Substitutions in a minibinder against a Bradyrhizobium transposase

Target, a transposase from Bradyrhizobium: MIPVPTGARVWLATGYTDMRRGFPSLALQVQEVLRKDPLSGHLFVFRGRRSDLVKVIWHDGQGACLFTKRLERGRFIWPSVAGEAVTISPAQMSYLLSGIDWRNPQEALRPTRVG

Starting minibinder: SSARLKAAIAEARRRLSPEAFREYLRHFNYLYPLLLEEYRAGEEAAGNPELAEYYEVYSPEEAEDIAVRLAKATLKWFLKKAQ

This is the structural model for those sequences.
């Protein structure tokens, strides 16, 4: 479970990202593409081209944090929206990371979306 | 190689107040060593397919370009914050 402090926003990068990138290269992408501060305490979420791998970066005031998850089956569900990033709620991030359809929480509780 | 980076940092010094430039340097100096470490890990992994999946692989030109990109991106953010 990723800790999301009160007041922290979760930014979802809308495009694809090279999943070989760790915190340093992803932080640079946050600054260049998203025009945001990777050291702000906000969380930034990225997916790979196959959409079965996700990375989340944040700085928690003490250090650089990287979370990575690969689904063994299926793909993470990503929104089709304009722009480089969209904010999502911590609850939406939790559903997204479970590999289910987080855009409709009622449907997201059904197990048929896990894989 | 470092001439482009020095120029980018010099521009930040010219455009930011002394206090803002101090914070700019703190920000840049936090990320830059991490980028270098990531570059070295990727360079060492480049000849090993089992490791290359886990590391971003940079050429020397890409590594220098990344440092300059960081310096410029950081300046843009600090200029935006001042507004």
């Amino acid at each position: 479970m990723i800790p999301v402090p009160t007041g922290a926003r979760v930014w979802l990068a809308t495009g694809y990202t090279d999943m070989r990138r760790g915190f340093p290269s992803l932080a640079l992408q946050v600054q260049e593409v998203l025009r945001k501060d990777p050291l702000s305490g906000h969380l930034f979420v990225f997916r790979g081209r196959r959409s079965d791998l996700v990375k989340v970066i944040w700085h928690d005031g003490q250090g650089a944090c990287l979370f990575t998850k690969r689904l063994e089956r299926g793909r993470f569900i990503w929104p089709s929206v304009a722009g480089e990033a969209v904010t999502i709620s911590p609850a939406q991030m939790s559903y997204l990371l479970s590999g289910i359809d987080w855009r409709n929480p009622q449907e997201a509780l059904r197990p048929t979306r896990v894989g | 190689s470092s001439a482009r980076l020095k120029a980018a940092i010099a521009e930040a010094r010219r455009r930011l107040s002394p206090e803002a430039f101090r914070e700019y340097l703190r920000h840049f100096n936090y990320l830059y060593p991490l980028l270098l470490e990531e570059y070295r890990a990727g360079e060492e992994a480049a000849g090993n397919p089992e490791l290359a999946e886990y590391y971003e692989v940079y050429s020397p030109e890409e590594a220098e370009d990344i440092a300059v990109r960081l310096a410029k991106a950081t300046l843009k953010w600090f200029l935006k914050k001042a507004q």

All structures and outcomes here are computed predictions; none has been measured.

1. What does E56Q do in a binder loop? E56 packs against target R20 and R21, with a backbone hydrogen bond to the first and a salt bridge to the second, and lies near target D18. Result: predicted affinity increases, and this mutant becomes the working design. Q56 only grazes those residues and target S25, so relief of charge repulsion with D18 probably outweighs the lost salt bridge.

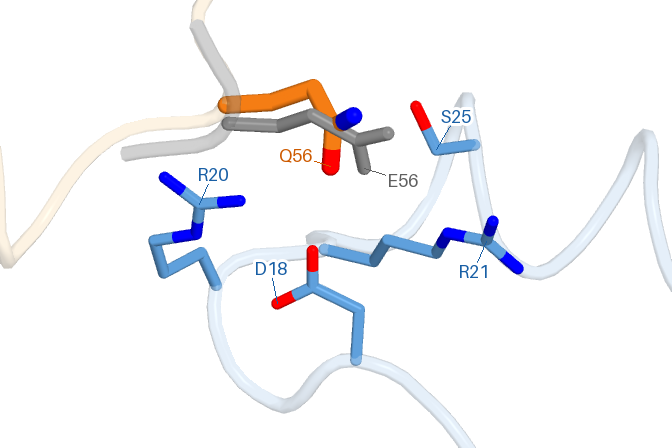
E56Q beside target D18, R20, R21 and S25, with the old side chain gray, the new one orange and target residues blue. In every panel, a dashed line is a polar contact in that particular model; the text goes by what most predictions agree on, which may be fewer bonds.

2. What follows from K76E and W77I in helix 4? K76 has no steady target contact, while W77 rests on target K36 and D37. Result: predicted affinity increases greatly, and both substitutions are kept. I77 also reaches target Q31 and R35, and binder K81 gains a salt bridge to target D37. The smaller isoleucine may fit better, though its effect cannot be separated from that of K76E.

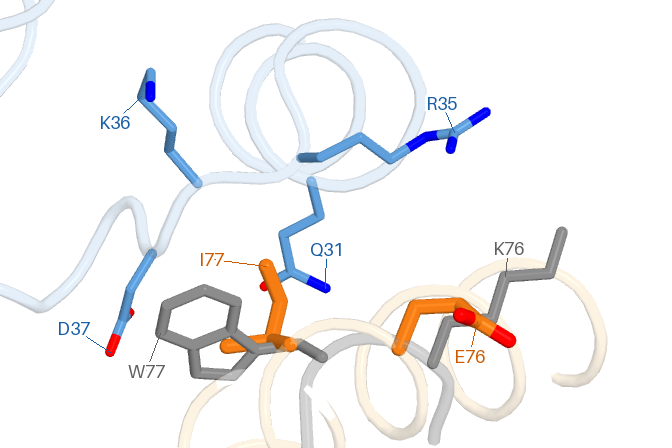
W77I and K76E with target Q31, R35, K36 and D37.

3. How do L34Y, E38Q, R69W and A73L fare together? In helix 2, L34 touches target F23 and P24, and E38 hydrogen-bonds to target G22 and S25. In helix 4, R69 pairs with target E32, and A73 touches target Q31 and E32. Result: the mutant is far inferior by the score and is dropped. It cannot be placed reliably on the target, so contacts offer no explanation.

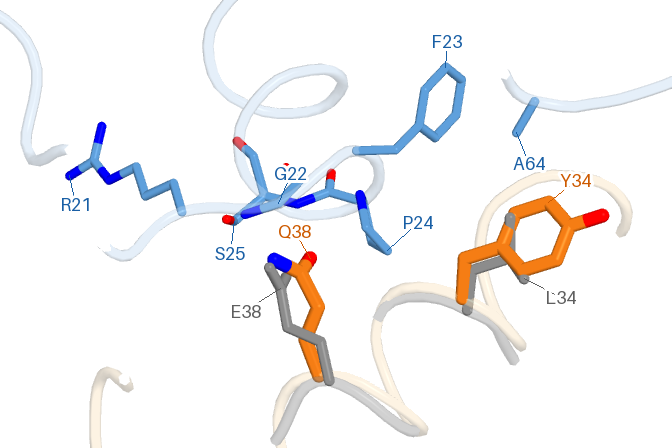
E38Q and L34Y laid onto the earlier pose, near target G22, F23, P24 and S25.

4. What happens with H27R and Y30H in helix 2? Both original residues touch target L39; H27 hydrogen-bonds to target Q31, and Y30 to target H59. Result: predicted affinity decreases sharply, and the working design stands. R27 gains a salt bridge to target D37, but this apparently cannot replace the two hydrogen bonds and the nearby packing that are lost.

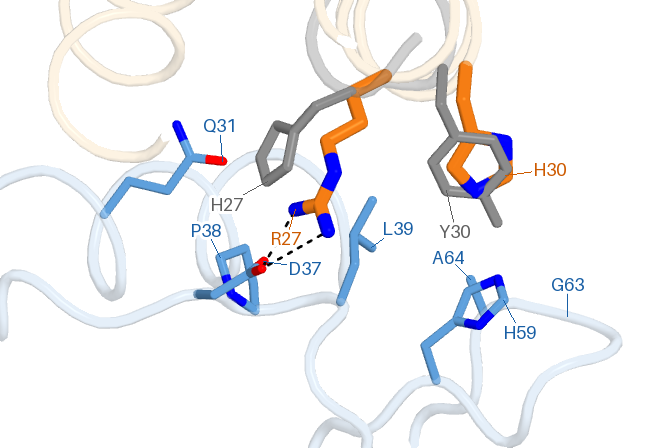
H27R and Y30H with target Q31, D37, L39 and H59.

5. What comes of Y58F in the loop, with I66M, A73T and T74S in helix 4? Y58 and I66 graze target S25 and L28 respectively, A73 touches target Q31 and E32, and T74 hydrogen-bonds to Q31. Result: the set is expected to enhance affinity and is carried forward. M66 packs against target S25 and L28, T73 and S74 both hydrogen-bond to target Q31, and binder Q56 gains a hydrogen bond to target R21. The added bonds may help, but no single substitution can be credited.

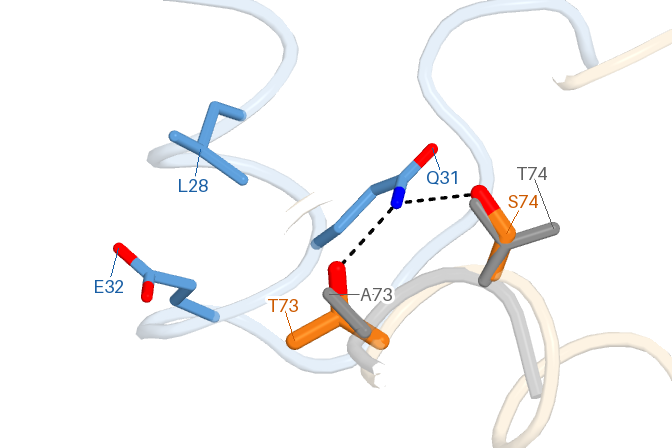
A73T and T74S with target L28, Q31 and E32.

6. How does the binder respond to H27S, E38Q, F58L and R69H? H27 hydrogen-bonds to target Q31 and E38 to target G22 and S25; F58 grazes target S25, and R69 pairs with target E32. Result: predicted affinity decreases greatly, so none is kept. Q38 and H69 still bond to target S25 and E32, but S27 makes only faint contact. The binder shifts, and its Y30 loses hydrogen bonds to target H59 and A64, suggesting that helix 2 is less well anchored.

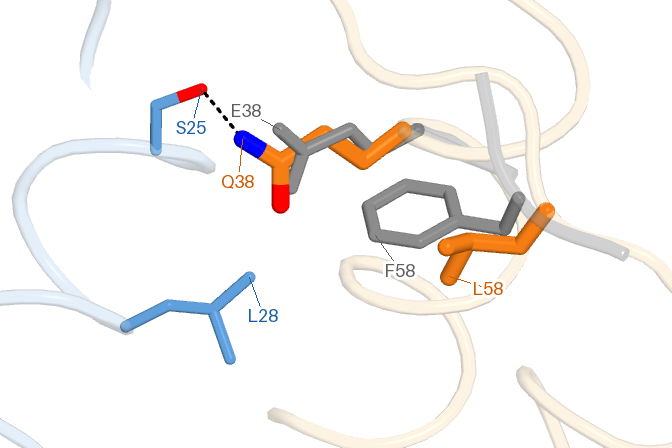
E38Q and F58L near target S25 and L28, with the old binder laid onto the new pose.

7. What is the effect of L31W in helix 2 and A52D in helix 3? L31 rests on target L39, and A52 brushes target R20. Result: the mutant is inferior by the score and is set aside. W31 spreads across target F23, P24, A27, P38 and L39, yet binder Y30 loses its hydrogen bonds to target H59 and A64. The large ring may gain packing at its neighbor's expense.

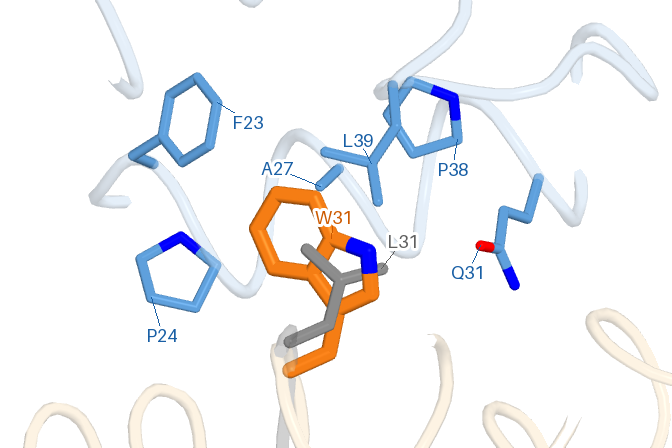
L31W with target F23, P24, A27, P38 and L39.

8. What do R69Y and K81N do in helix 4? R69 lies against target L28 and forms a salt bridge with target E32; K81 forms another with target D37. Result: the pair is expected to reduce affinity strongly and is discarded. Y69 merely packs against E32, and N81 has no steady contact. Removing both positive partners of these acidic target residues is a plausible cause.

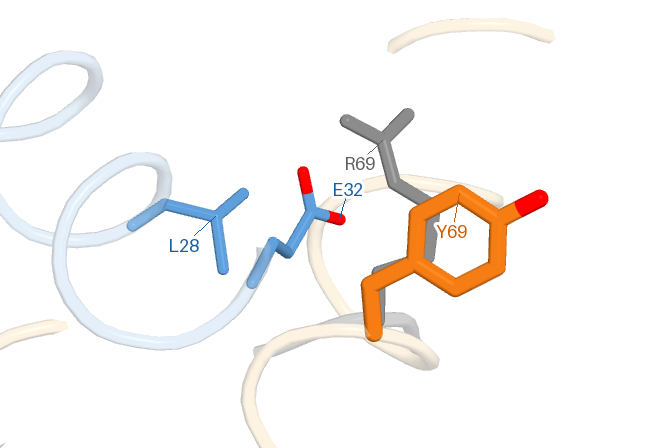
R69Y with target L28 and E32.

9. What about E43K in helix 2 with M66I in helix 4? E43 has no steady target contact, while M66 touches target S25 and L28. Result: predicted affinity is essentially unchanged, and the working design stays. I66 loses that packing, while binder L35 picks up target L28, perhaps compensating. Methionine does not appear essential here.

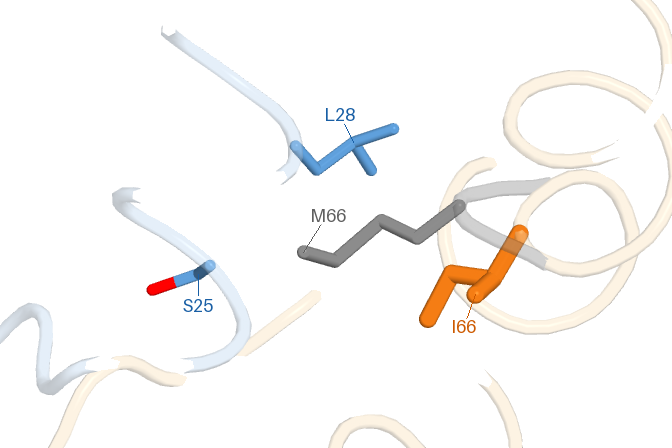
M66I with target S25 and L28.

10. How do S59T, M66I, T73A and I77R combine? Loop residue S59 has no steady target contact. M66 touches target S25 and L28, T73 hydrogen-bonds to target Q31, and I77 touches target Q31 and D37. Result: by the score this mutant is far inferior, and it is not kept. R77 bonds to Q31 and pairs with D37, but the T73 hydrogen bond and some packing disappear. Since M66I is tolerated in mutant 9, T73A and I77R are likelier causes.

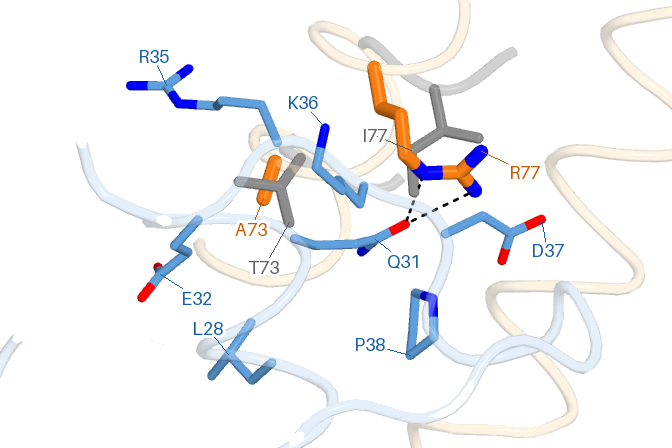
I77R and T73A with target Q31, E32, K36 and D37.

11. What follows from L34A and R69Q? L34 sits against target F23 and P24, and R69 touches target L28 and pairs with target E32. Result: predicted affinity holds about level, and the working design is retained. A34 keeps only P24, and Q69 touches E32 without a salt bridge. That bridge seems dispensable, which points to tyrosine's bulk or the loss of binder K81 in mutant 8.

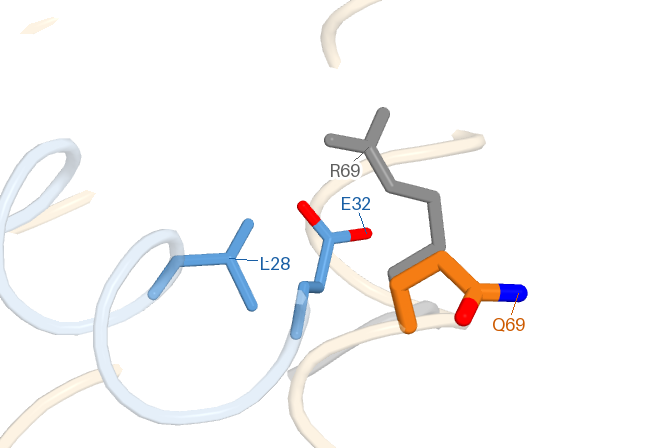
R69Q with target L28 and E32.

12. What happens with A3K, E23R, H27Y and M66A? A3 in helix 1 and E23 in helix 2 lack steady target contacts. H27 hydrogen-bonds to target Q31, and M66 touches target S25 and L28. Result: predicted affinity decreases, and the set is dropped. Y27 hydrogen-bonds to both target Q31 and D37, but A66 scarcely reaches L28, and binder L35 leaves target S25. Thinner packing may outweigh the extra bond.

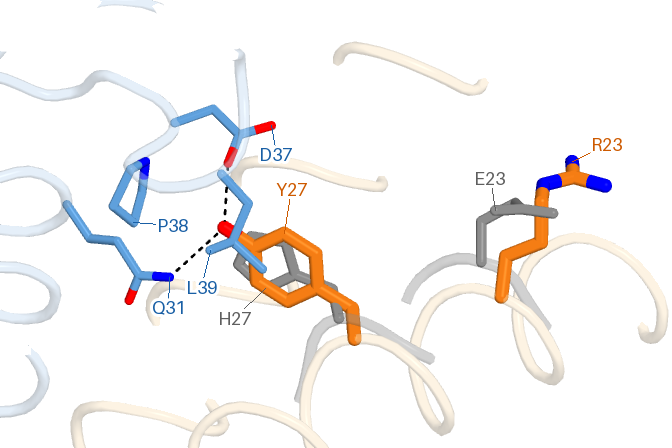
H27Y and E23R with target Q31, D37, P38 and L39.

13. How do L31I, L34S, E38R and E76F fare? L31 touches target L39, L34 touches target F23 and P24, E38 hydrogen-bonds to target G22 and S25, and E76 in helix 4 brushes target R35. Result: a large decrease in predicted affinity rules the mutant out. I31 adds packing, but R38 trades the glutamate's bonds for a link to the target R20 backbone. A long, positive side chain probably suits this arginine-bearing loop poorly, though the other substitutions may contribute.

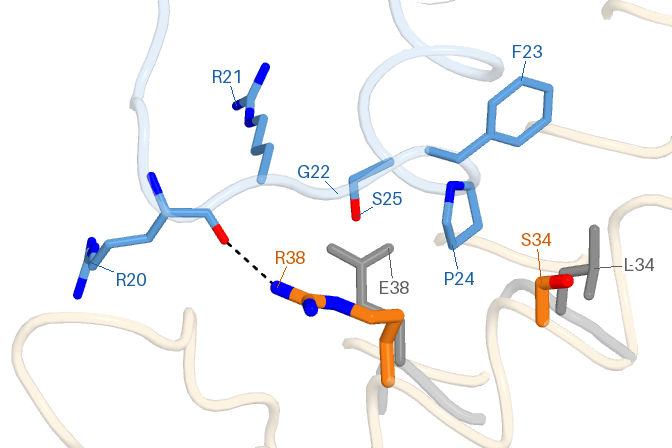
E38R and L34S with target R20, G22, F23, P24 and S25.

14. What comes of E38L, Y55H, R69K and K80Y? E38 hydrogen-bonds to target G22 and S25, and R69 pairs with target E32. Y55 in the loop grazes target R20, and K80 in helix 4 grazes target R35. Result: the set is expected to reduce affinity and is not adopted. L38 packs against target P24 and S25 without hydrogen bonds, K69 sits near the like charge of target R35, and binder Y30 loses its hydrogen bonds. Any of these could be responsible.

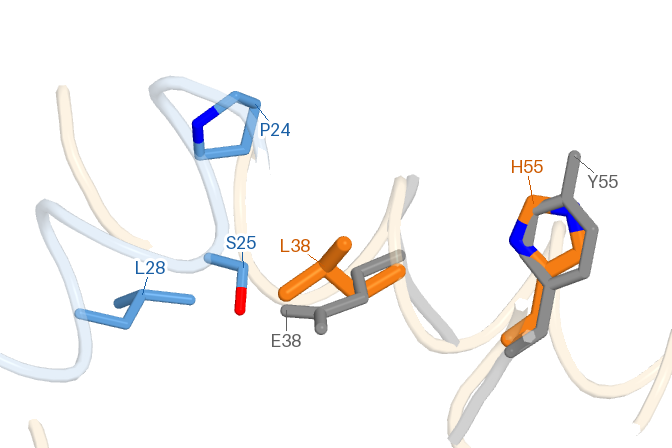
E38L and Y55H near target P24, S25 and L28, with the old binder laid onto the new pose.

15. What is the effect of L34K, E38D, S74V and I77V? L34 touches target F23 and P24, E38 bonds to target G22 and S25, S74 bonds to target Q31, and I77 touches target Q31 and D37. Result: the mutant is far inferior by the score and is discarded. No reliable pose emerges to explain why, though aspartate has less reach than glutamate, and valine lacks serine's hydroxyl.

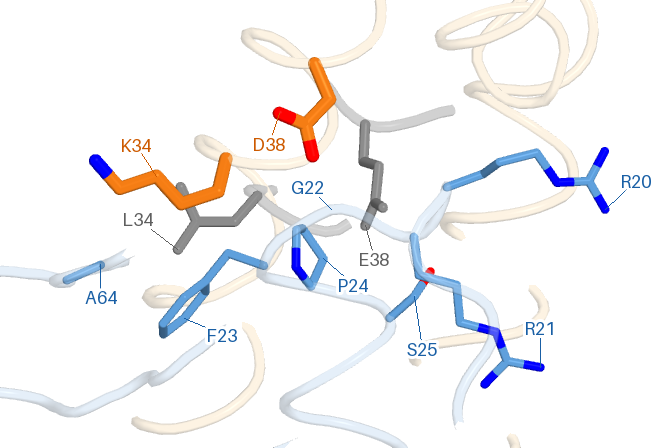
E38D and L34K with target G22, F23, P24 and S25.

16. How does helix 4 respond to R69L, E76Q, I77P and K81R? R69 and K81 pair with target E32 and D37 respectively, E76 brushes target R35, and I77 touches target Q31 and D37. Result: predicted affinity decreases steeply, and the working design stands. The modelled placement is too uncertain to show contacts. Proline lacks a backbone NH and may disrupt the helix, but its effect is not isolated.

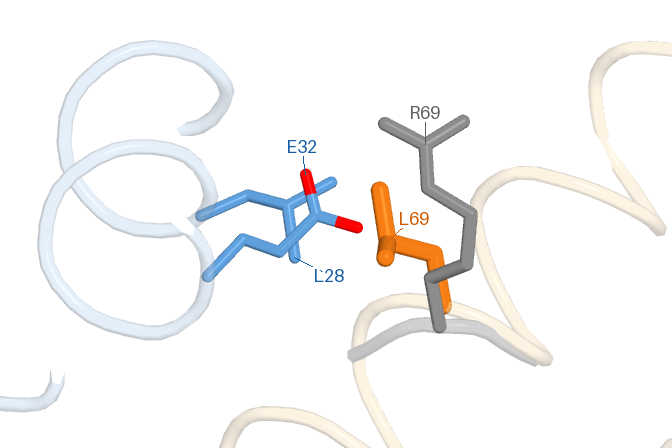
R69L laid onto the earlier pose, near target L28 and E32.

17. What do H27M and Y30I do? Both original residues touch target L39; H27 hydrogen-bonds to target Q31, and Y30 to target H59 and the target A64 backbone. Result: the pair is expected to reduce affinity and is not kept. Both new side chains still touch L39, but the hydrogen bonds are gone. As in mutant 4, packing alone seems insufficient here.

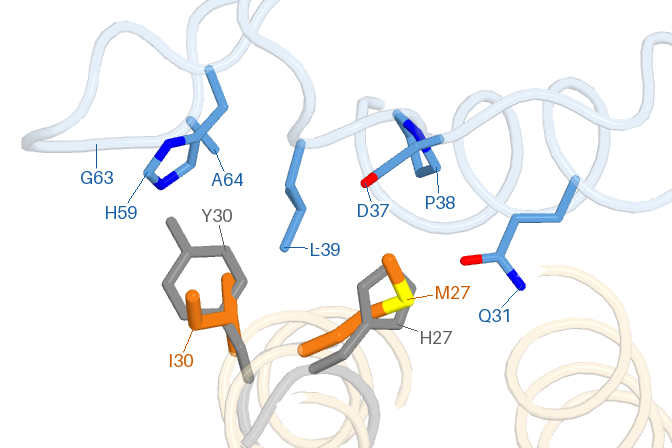
H27M and Y30I with target Q31, D37, L39, H59 and A64.

The best design is mutant 5, far superior to the start by the score and with a confidently predicted interface. It carries E56Q, Y58F, I66M, A73T, T74S, K76E and W77I.

Final minibinder: SSARLKAAIAEARRRLSPEAFREYLRHFNYLYPLLLEEYRAGEEAAGNPELAEYYQVFSPEEAEDMAVRLAKTSLEIFLKKAQ

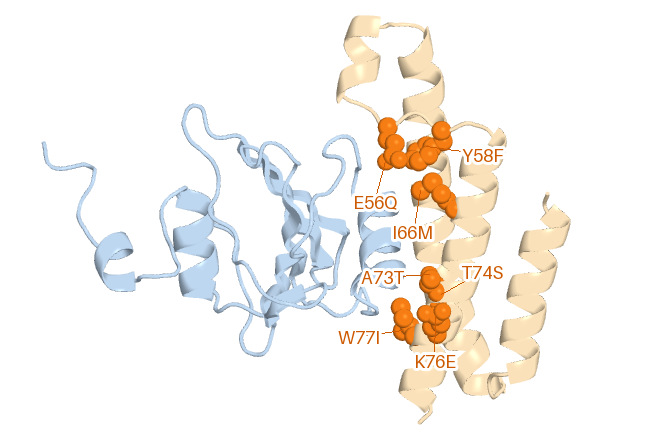
The final complex, with the target pale blue, the binder pale orange and side chains that differ from the start as orange spheres.

The predictions favor a binder that combines hydrogen bonds with moderately sized hydrophobic side chains. In helix 2, they favor glutamate at 38 for target G22 and S25, tyrosine at 30 for target H59 and A64, and a hydrogen-bonding residue at 27 for target Q31. Leucines at 31 and 35 cover target L39 and P24. At loop position 56, near target D18, neutral glutamine is preferred to glutamate, the only substitution tested alone. In helix 4, the favored pattern is hydrophobic residues at 66 and 70 near target L28, small hydroxyl-bearing residues at 73 and 74 for target Q31, isoleucine at 77, and lysine at 81 for target D37.

Binder positions 34 and 69 appear more forgiving, accepting alanine and glutamine together. The predictions disfavor every mutant that replaces binder E38 or I77, or loses the hydrogen bonds of binder Y30, although each carries several substitutions. They also caution against adding a large ring or a new salt bridge at the cost of existing hydrogen bonds.